User: The target is the ATP-cone domain of the transcriptional repressor NrdR from Acinetobacter baumannii: PRVIKSNGKNEPFDEAKLRRSLMHALQKRPVTQEQIETVLSDIQLQIRRLGERDVKSRTIGEIVMQSLFALDHVAYVRFASVYQDFQDVEA

The starting nanobody is: QVQLQESGGGLVQAGGSLRLSCAASERISSFRTMGWYRQAPGKEREFVATIADDGRTLYADSVKGRFTISRDNAKNTVYLQMNSLKPEDTAVYYCAALQLRNNLLLRYWGQGTQVTVSS

Predicted complex (target, then binder):
Amino acid sequence: PRVIKSNGKNEPFDEAKLRRSLMHALQKRPVTQEQIETVLSDIQLQIRRLGERDVKSRTIGEIVMQSLFALDHVAYVRFASVYQDFQDVEA
Amino acid sequence: QVQLQESGGGLVQAGGSLRLSCAASERISSFRTMGWYRQAPGKEREFVATIADDGRTLYADSVKGRFTISRDNAKNTVYLQMNSLKPEDTAVYYCAALQLRNNLLLRYWGQGTQVTVSS
């Protein structure tokens, strides 16, 4: 799918960027690589199940935050602290 | 096989209140989170609120201060208290549960309950 940024720009979904953001938030957390891959797969599945050609970056950020909220509280806090930057990274 | 059953939906005037319930077929302490999503006709399903097994809560900005999620482990039930309802809260509300077991994310959904807020 394509991602609609808060500034209105439209970009392809960047799985590698998502992965890097998760790895950064989960740095030194007691979370296995298998758990990380499972969460990544679930996030991508949730995005695909929206059935939209174009998905708002806010919607993606919320999916990611909910997944991290479930997985590890500290990682959730770290990700939430940069949430605005993620949505507006190109603004 | 986990079953989630929503109840408490209905028609209410703007400014009113409703409490939604979601009963689970197994102990809700086995779920990492339980929560609520909603979907209005022609719109994407939208996150509303979630509560973790340790009691932490998270709310969508659009409902903060008006909605409260809570749980009762003894009744295997999660509640969404919805106050100061607005017509834009009209939607089908779905209960969801997330279980992290053996590094698998198992996601369960209820059937949905209609909430209609009239002006």
């Amino acid at each position: 799918p394509r991602v609609i940024k808060s500034n209105g720009k439209n970009e392809p979904f960047d799985e590698a960027k998502l992965r890097r953001s998760l790895m950064h938030a989960l740095q030194k957390r007691p979370v296995t690589q298998e758990q990380i891959e499972t969460v990544l797969s679930d996030i991508q599945l949730q995005i695909r199940r929206l059935g939209e050609r174009d998905v708002k970056s806010r919607t993606i950020g919320e999916i990611v935050m909910q997944s991290l909220f479930a997985l590890d509280h500290v990682a959730y806090v770290r990700f939430a602290s940069v949430y605005q930057d993620f949505q507006d990274v190109e603004a | 096989q986990v079953q989630l059953q929503e109840s408490g939906g209905g028609l209410v005037q703007a400014g009113g209140s409703l409490r939604l319930s979601c009963a689970a077929s197994e102990r809700i302490s086995s779920f990492r989170t339980m929560g609520w999503y909603r979907q209005a006709p022609g719109k994407e399903r939208e996150f509303v609120a979630t509560i973790a097994d340790d009691g932490r809560t998270l709310y969508a900005d659009s409902v903060k201060g008006r909605f409260t999620i809570s749980r009762d482990n003894a009744k295997n039930t999660v509640y969404l208290q919805m106050n100061s309802l607005k017509p834009e809260d009209t939607a089908v509300y779905y209960c969801a549960a997330l279980q992290l077991r053996n590094n698998l994310l198992l996601r369960y959904w209820g059937q949905g309950t209609q909430v209609t807020v009239s002006s």

Where do they meet?

Model: On a mostly helical surface. The binder's CDR1 and CDR2 gather around target F69, A70 and H73, while CDR3 lies along target E34, T38, V39 and D42. Numbering is sequential along each chain, not by an antibody scheme. All structures and outcomes here are computed predictions, not laboratory measurements.

User: What happens with T50W, L58T and R107H?

Model: This mutant scores below the start. Binder T50 and L58 originally rest against target F69, and binder R107 forms a salt bridge with target D42. The mutant cannot be placed reliably, so no single substitution takes the blame.

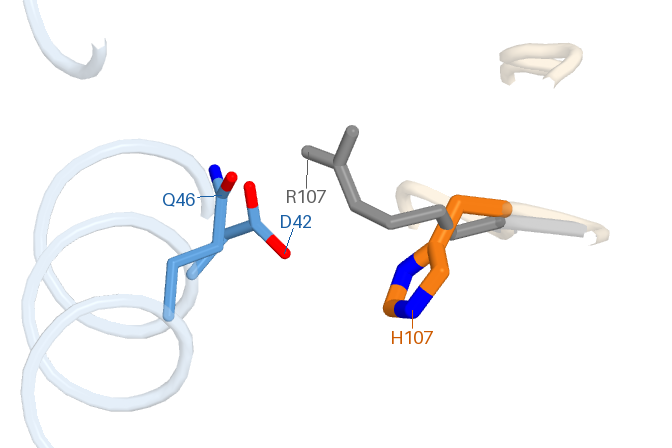
R107H near target D42 and Q46, overlaid on the earlier pose, with the old side chain gray, the new one orange and target residues blue. Here and below, any dashes link polar atoms that lie close in one sampled model; a bond that most other predictions lack is treated as absent in the text.

User: And R56K alone?

Model: Predicted binding is weaker. In CDR2, R56 lies against target F69 and H73, hydrogen bonding to the F69 backbone and to H73. Lysine keeps the charge but yields no dependable pose, suggesting that arginine's flat, multi-donor tip matters.

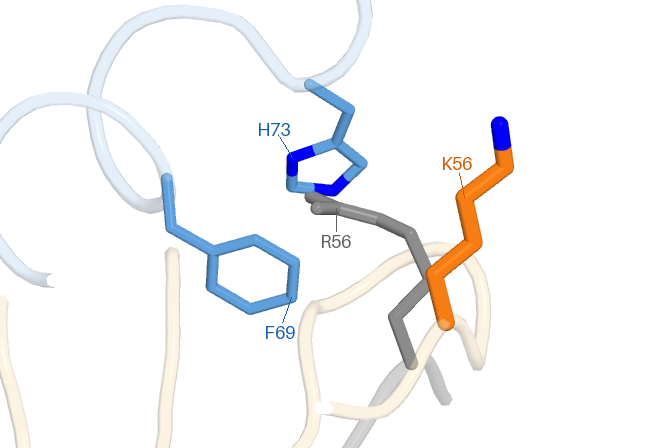
R56K beside target F69 and H73.

User: What about T50N, R56N and L58H?

Model: The combination is inferior to the start by the score. All three original CDR2 residues touch target F69. The polar replacements may cover that ring poorly, though their placement is uncertain.

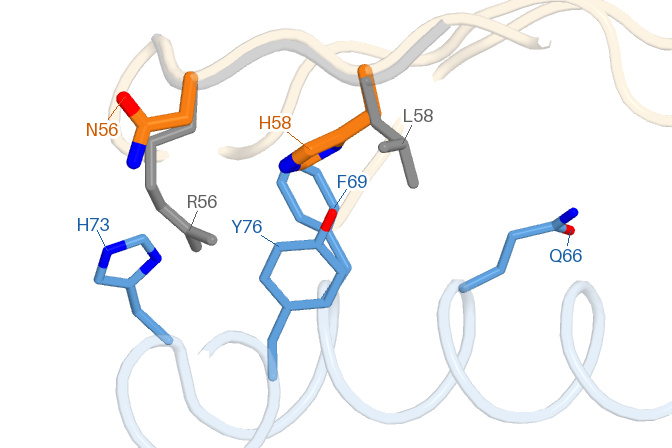
L58H and R56N on the earlier pose, with target Q66, F69, H73 and Y76.

User: R32K, A52G and R107K?

Model: Together they are predicted to be harmful. Binder R32, in CDR1, hydrogen bonds to the backbone of target A70 and L71; binder A52 touches target F69, and binder R107 pairs with target D42. No convincing pose remains, although the charges are preserved.

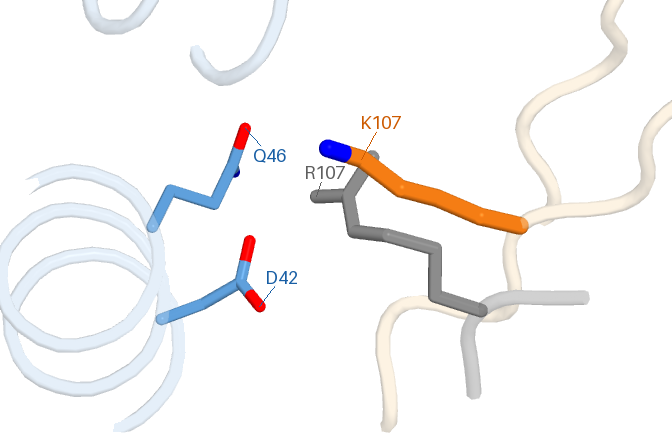
R107K with target D42 and Q46.

User: What does L105Y do?

Model: It scores above the start and becomes the running best. Leucine at this CDR3 position contacts target T38, V39 and D42. Tyrosine keeps those contacts and reaches target S67, adding hydrogen bonds. A ring with a polar tip plausibly suits this partly polar surface, even though binder N103 loosens from target E34 and T38.

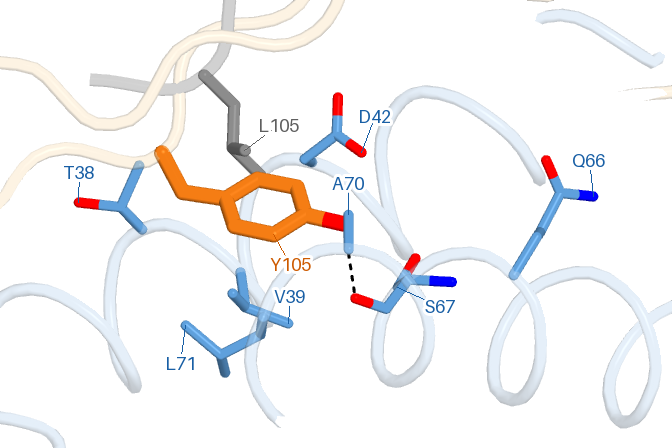
L105Y among target T38, V39, D42 and S67.

User: Adding L58M, N103S and L104A to that?

Model: Predicted binding is stronger, and all three carry forward. Binder M58 keeps leucine's contacts with target F69 and Y76 and adds Q66. In CDR3, S103 hydrogen bonds to target E34 and, through its own backbone, to target T38, where asparagine had only grazed the surface. Binder position 104 stays peripheral. The gain comes despite lost hydrogen bonds from binder E44 to target T59 and from binder Y105 to the target S67 backbone.

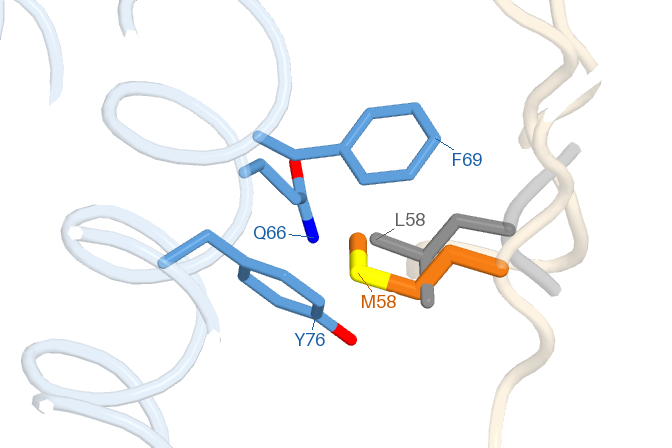
L58M with target Q66, F69 and Y76.

User: What if M58L restores the leucine?

Model: That mutant scores below the running best. Methionine spans target Q66, F69 and Y76, while leucine here holds only F69, and binder S103 loses its hydrogen bond to target E34. This isolates a benefit of methionine, probably from its longer, flexible chain.

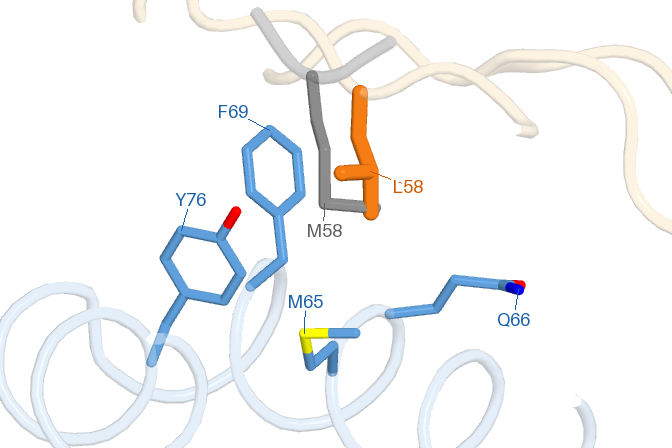
M58L with target M65, Q66, F69 and Y76.

User: How do R56Y, L98F and Y105L fare?

Model: The mutant is far less likely to bind, by the model, and has no settled pose. It replaces the arginine bonded to target H73 and the tyrosine on target T38, V39 and D42, while enlarging a CDR3 residue that skims target A70. Any of these could contribute.

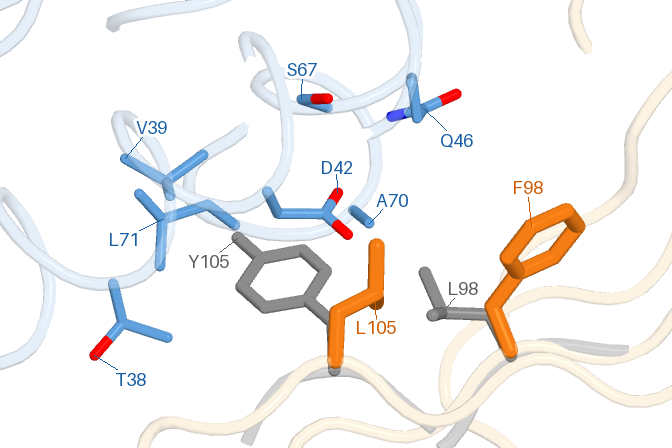
Y105L and L98F on the earlier pose, near target T38, V39, D42 and A70.

User: L98V, S103R and A104L?

Model: This mutant is superior by the score and becomes the running best. Binder V98 settles against target A70, and binder L104 against target E34. Where serine offered a hydrogen bond, binder R103 makes a salt bridge with target E34, along with backbone hydrogen bonds involving target T32 and Q35. Binder Y105 also gains target L71, while binder R56 loses its bond to the target F69 backbone. Charge pairing and closer CDR3 packing may both help, but their shares are unknown.

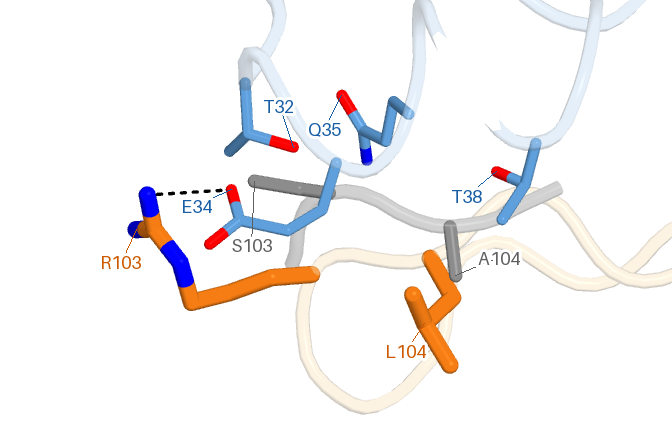
S103R and A104L with target T32, E34, Q35 and T38, the old binder overlaid on the new pose.

User: What about R56K, L104I and Y105V?

Model: Predicted binding is much weaker, and the pose shifts. Binder K56 lacks arginine's hydrogen bond to target H73, binder I104 leaves target E34, and binder V105 retains only target D42 from tyrosine's broad footprint. New hydrogen bonds from binder R32 and D54 to target H73 apparently do not compensate.

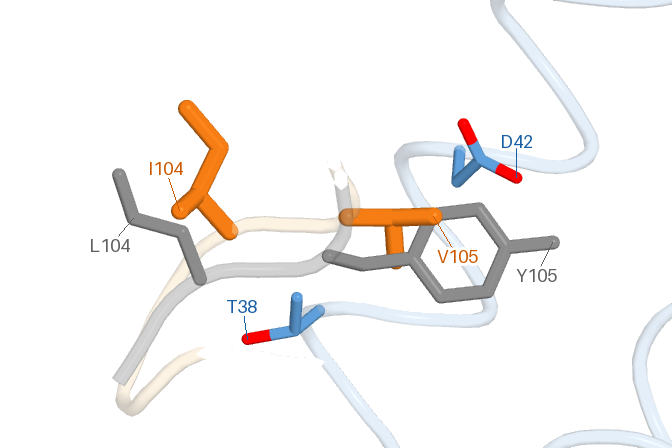
Y105V and L104I with target T38 and D42, the old binder overlaid on the new pose.

User: T33N, A52I and Y105W?

Model: They score far below the running best. In CDR1, N33 loses threonine's contact with target F69. Binder I52 adds target A70, and binder W105 keeps tyrosine's contacts while reaching target S67 and hydrogen bonding to target D42. However, binder V98 leaves target A70 and binder R103 loses its salt bridge, so the added bulk may unsettle the rest of the interface.

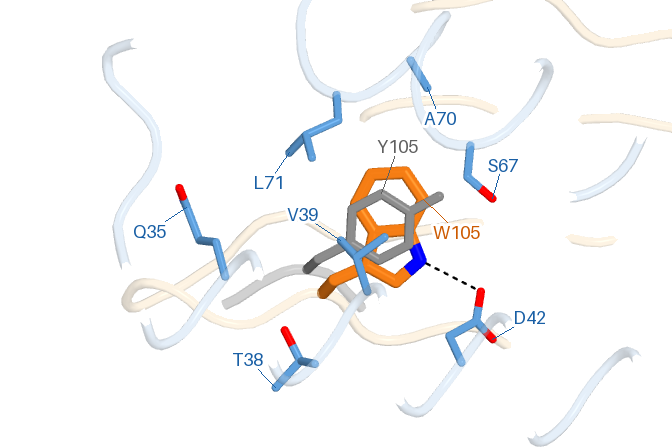
Y105W among target T38, V39, D42, S67, A70 and L71.

User: And R32Y, Y105K and R107T?

Model: The set is predicted to be very harmful, leaving no trustworthy pose. The outgoing residues supply a hydrogen bond to the target A70 backbone, aromatic packing around target V39 and the salt bridge to target D42. Lysine at binder 105 seemingly cannot make up for them.

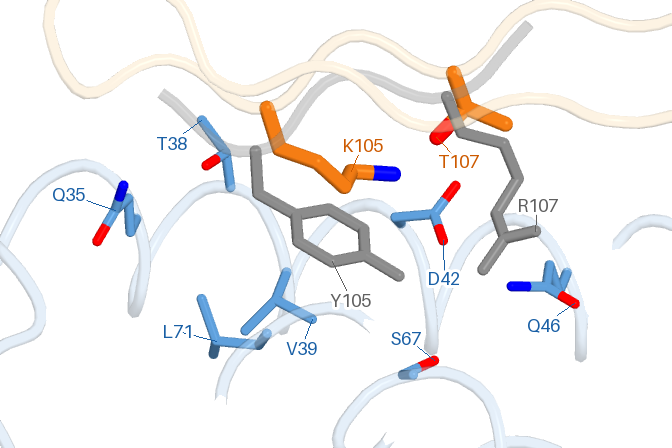
Y105K and R107T on the earlier pose, near target T38, V39, D42 and Q46.

User: M58R, L100I and N102G?

Model: This mutant is far inferior by the score, and its placement is unresolved. Binder M58 sits against target M65, Q66, F69 and Y76, a largely hydrophobic patch that may reject a charge. CDR3 residues L100 and N102 have little target contact, but changing them could alter the loop's shape.

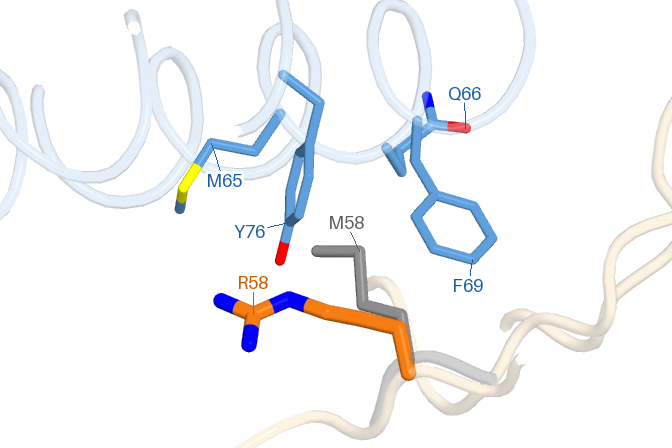
M58R on the earlier pose, with target M65, Q66, F69 and Y76.

User: What follows from L100I, L104F and R107G?

Model: Much weaker predicted binding, with no clear pose. Glycine cannot reproduce binder R107's salt bridge to target D42 or its hydrogen bond to target Q66. That is a plausible cause, though binder L104, against target E34, and the peripheral L100 change too.

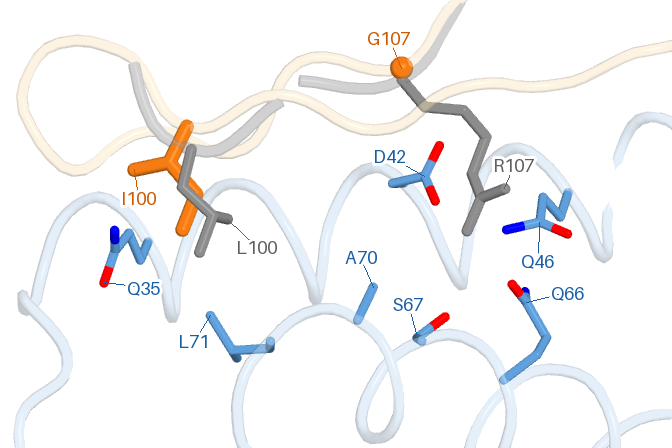
R107G and L100I on the earlier pose, near target Q35, D42, Q66 and A70.

User: Y105N by itself?

Model: It scores far below the running best. The tyrosine covers target T38, V39, D42, A70 and L71, and with asparagine the binder finds no reliable position. A small polar side chain probably cannot bridge these two helices.

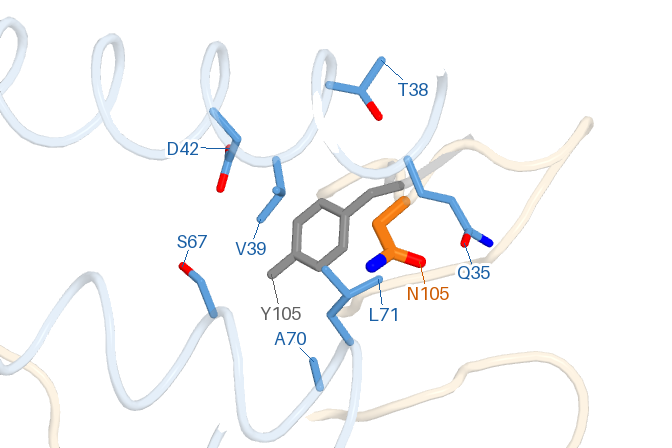
Y105N on the earlier pose, among target T38, V39, D42, A70 and L71.

User: T33A, R56H and L104W?

Model: By the model, binding is much less likely. Binder T33 and R56 flank target F69, and binder L104 touches target E34. Shortening the first two and enlarging the third may spoil the fit, but there is no dependable pose to confirm it.

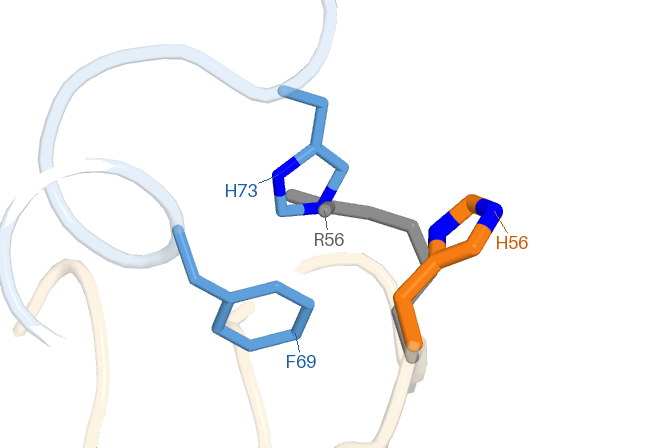
R56H beside target F69 and H73.

User: How about R32V, Y105T and R107I?

Model: Predicted binding is far weaker, and the arrangement is uncertain. Short, branched side chains replace the arginines bonded to target A70 and D42 and the ring lying on target V39 and L71. They presumably lack the necessary reach and chemistry.

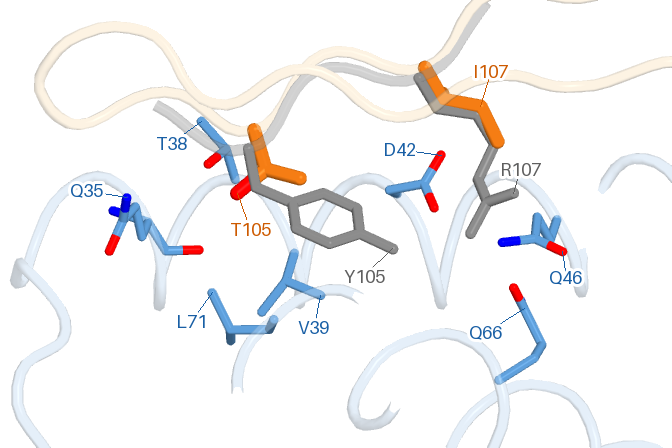
Y105T and R107I on the earlier pose, near target T38, V39, D42 and Q66.

User: What does R56K alone do in this running best?

Model: It is predicted to be harmful. Lysine still leans on target F69 and H73, but the hydrogen bond to H73 disappears. As in the starting design, positive charge alone appears insufficient.

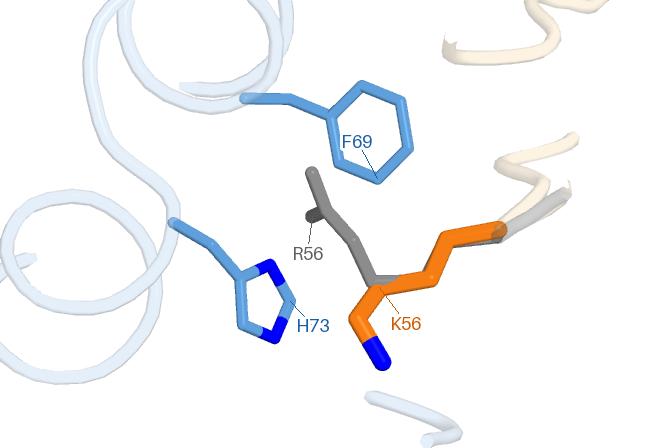
R56K with target F69 and H73.

User: V98G, R103H and R107N?

Model: The mutant scores far below the running best and cannot be positioned with confidence. It removes the valine against target A70 and the arginines paired with target E34 and D42, which probably costs CDR3 both packing and charge complementarity.

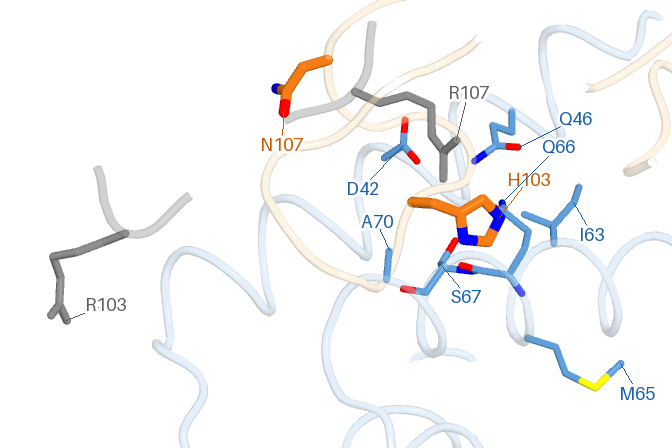
R103H and R107N on the earlier pose, with target D42, Q46, Q66 and A70.

User: Which design is best overall?

Model: The one carrying L58M, L98V, N103R and L105Y, with position 104 back at leucine. It scores far above the start, and its predicted interface is moderately confident.

Its sequence is: QVQLQESGGGLVQAGGSLRLSCAASERISSFRTMGWYRQAPGKEREFVATIADDGRTMYADSVKGRFTISRDNAKNTVYLQMNSLKPEDTAVYYCAAVQLRNRLYLRYWGQGTQVTVSS

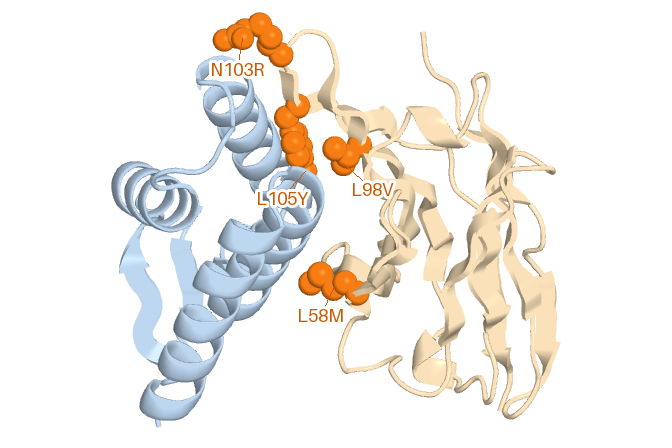
The final complex, with the target pale blue, the binder pale orange and side chains that differ from the start as orange spheres.

User: What does this target want from a binder?

Model: The predictions favor tyrosine at binder 105, spanning target T38, V39, D42, A70 and L71; methionine at binder 58, on the patch around target F69 and Y76; and arginine at binder 56, hydrogen bonding to target H73. Single substitutions support each of these.

On the less direct evidence of combined substitutions, they favor arginines at binder 103 and 107, facing acidic target E34 and D42, and at binder 32, facing the target A70 backbone. They also favor compact binder residues T33, T50, A52 and V98 around target F69 and A70.

They argue against treating lysine as equivalent to arginine, shrinking binder 105, putting polar or charged residues at binder 58, and adding bulk that gains local contacts at the expense of others.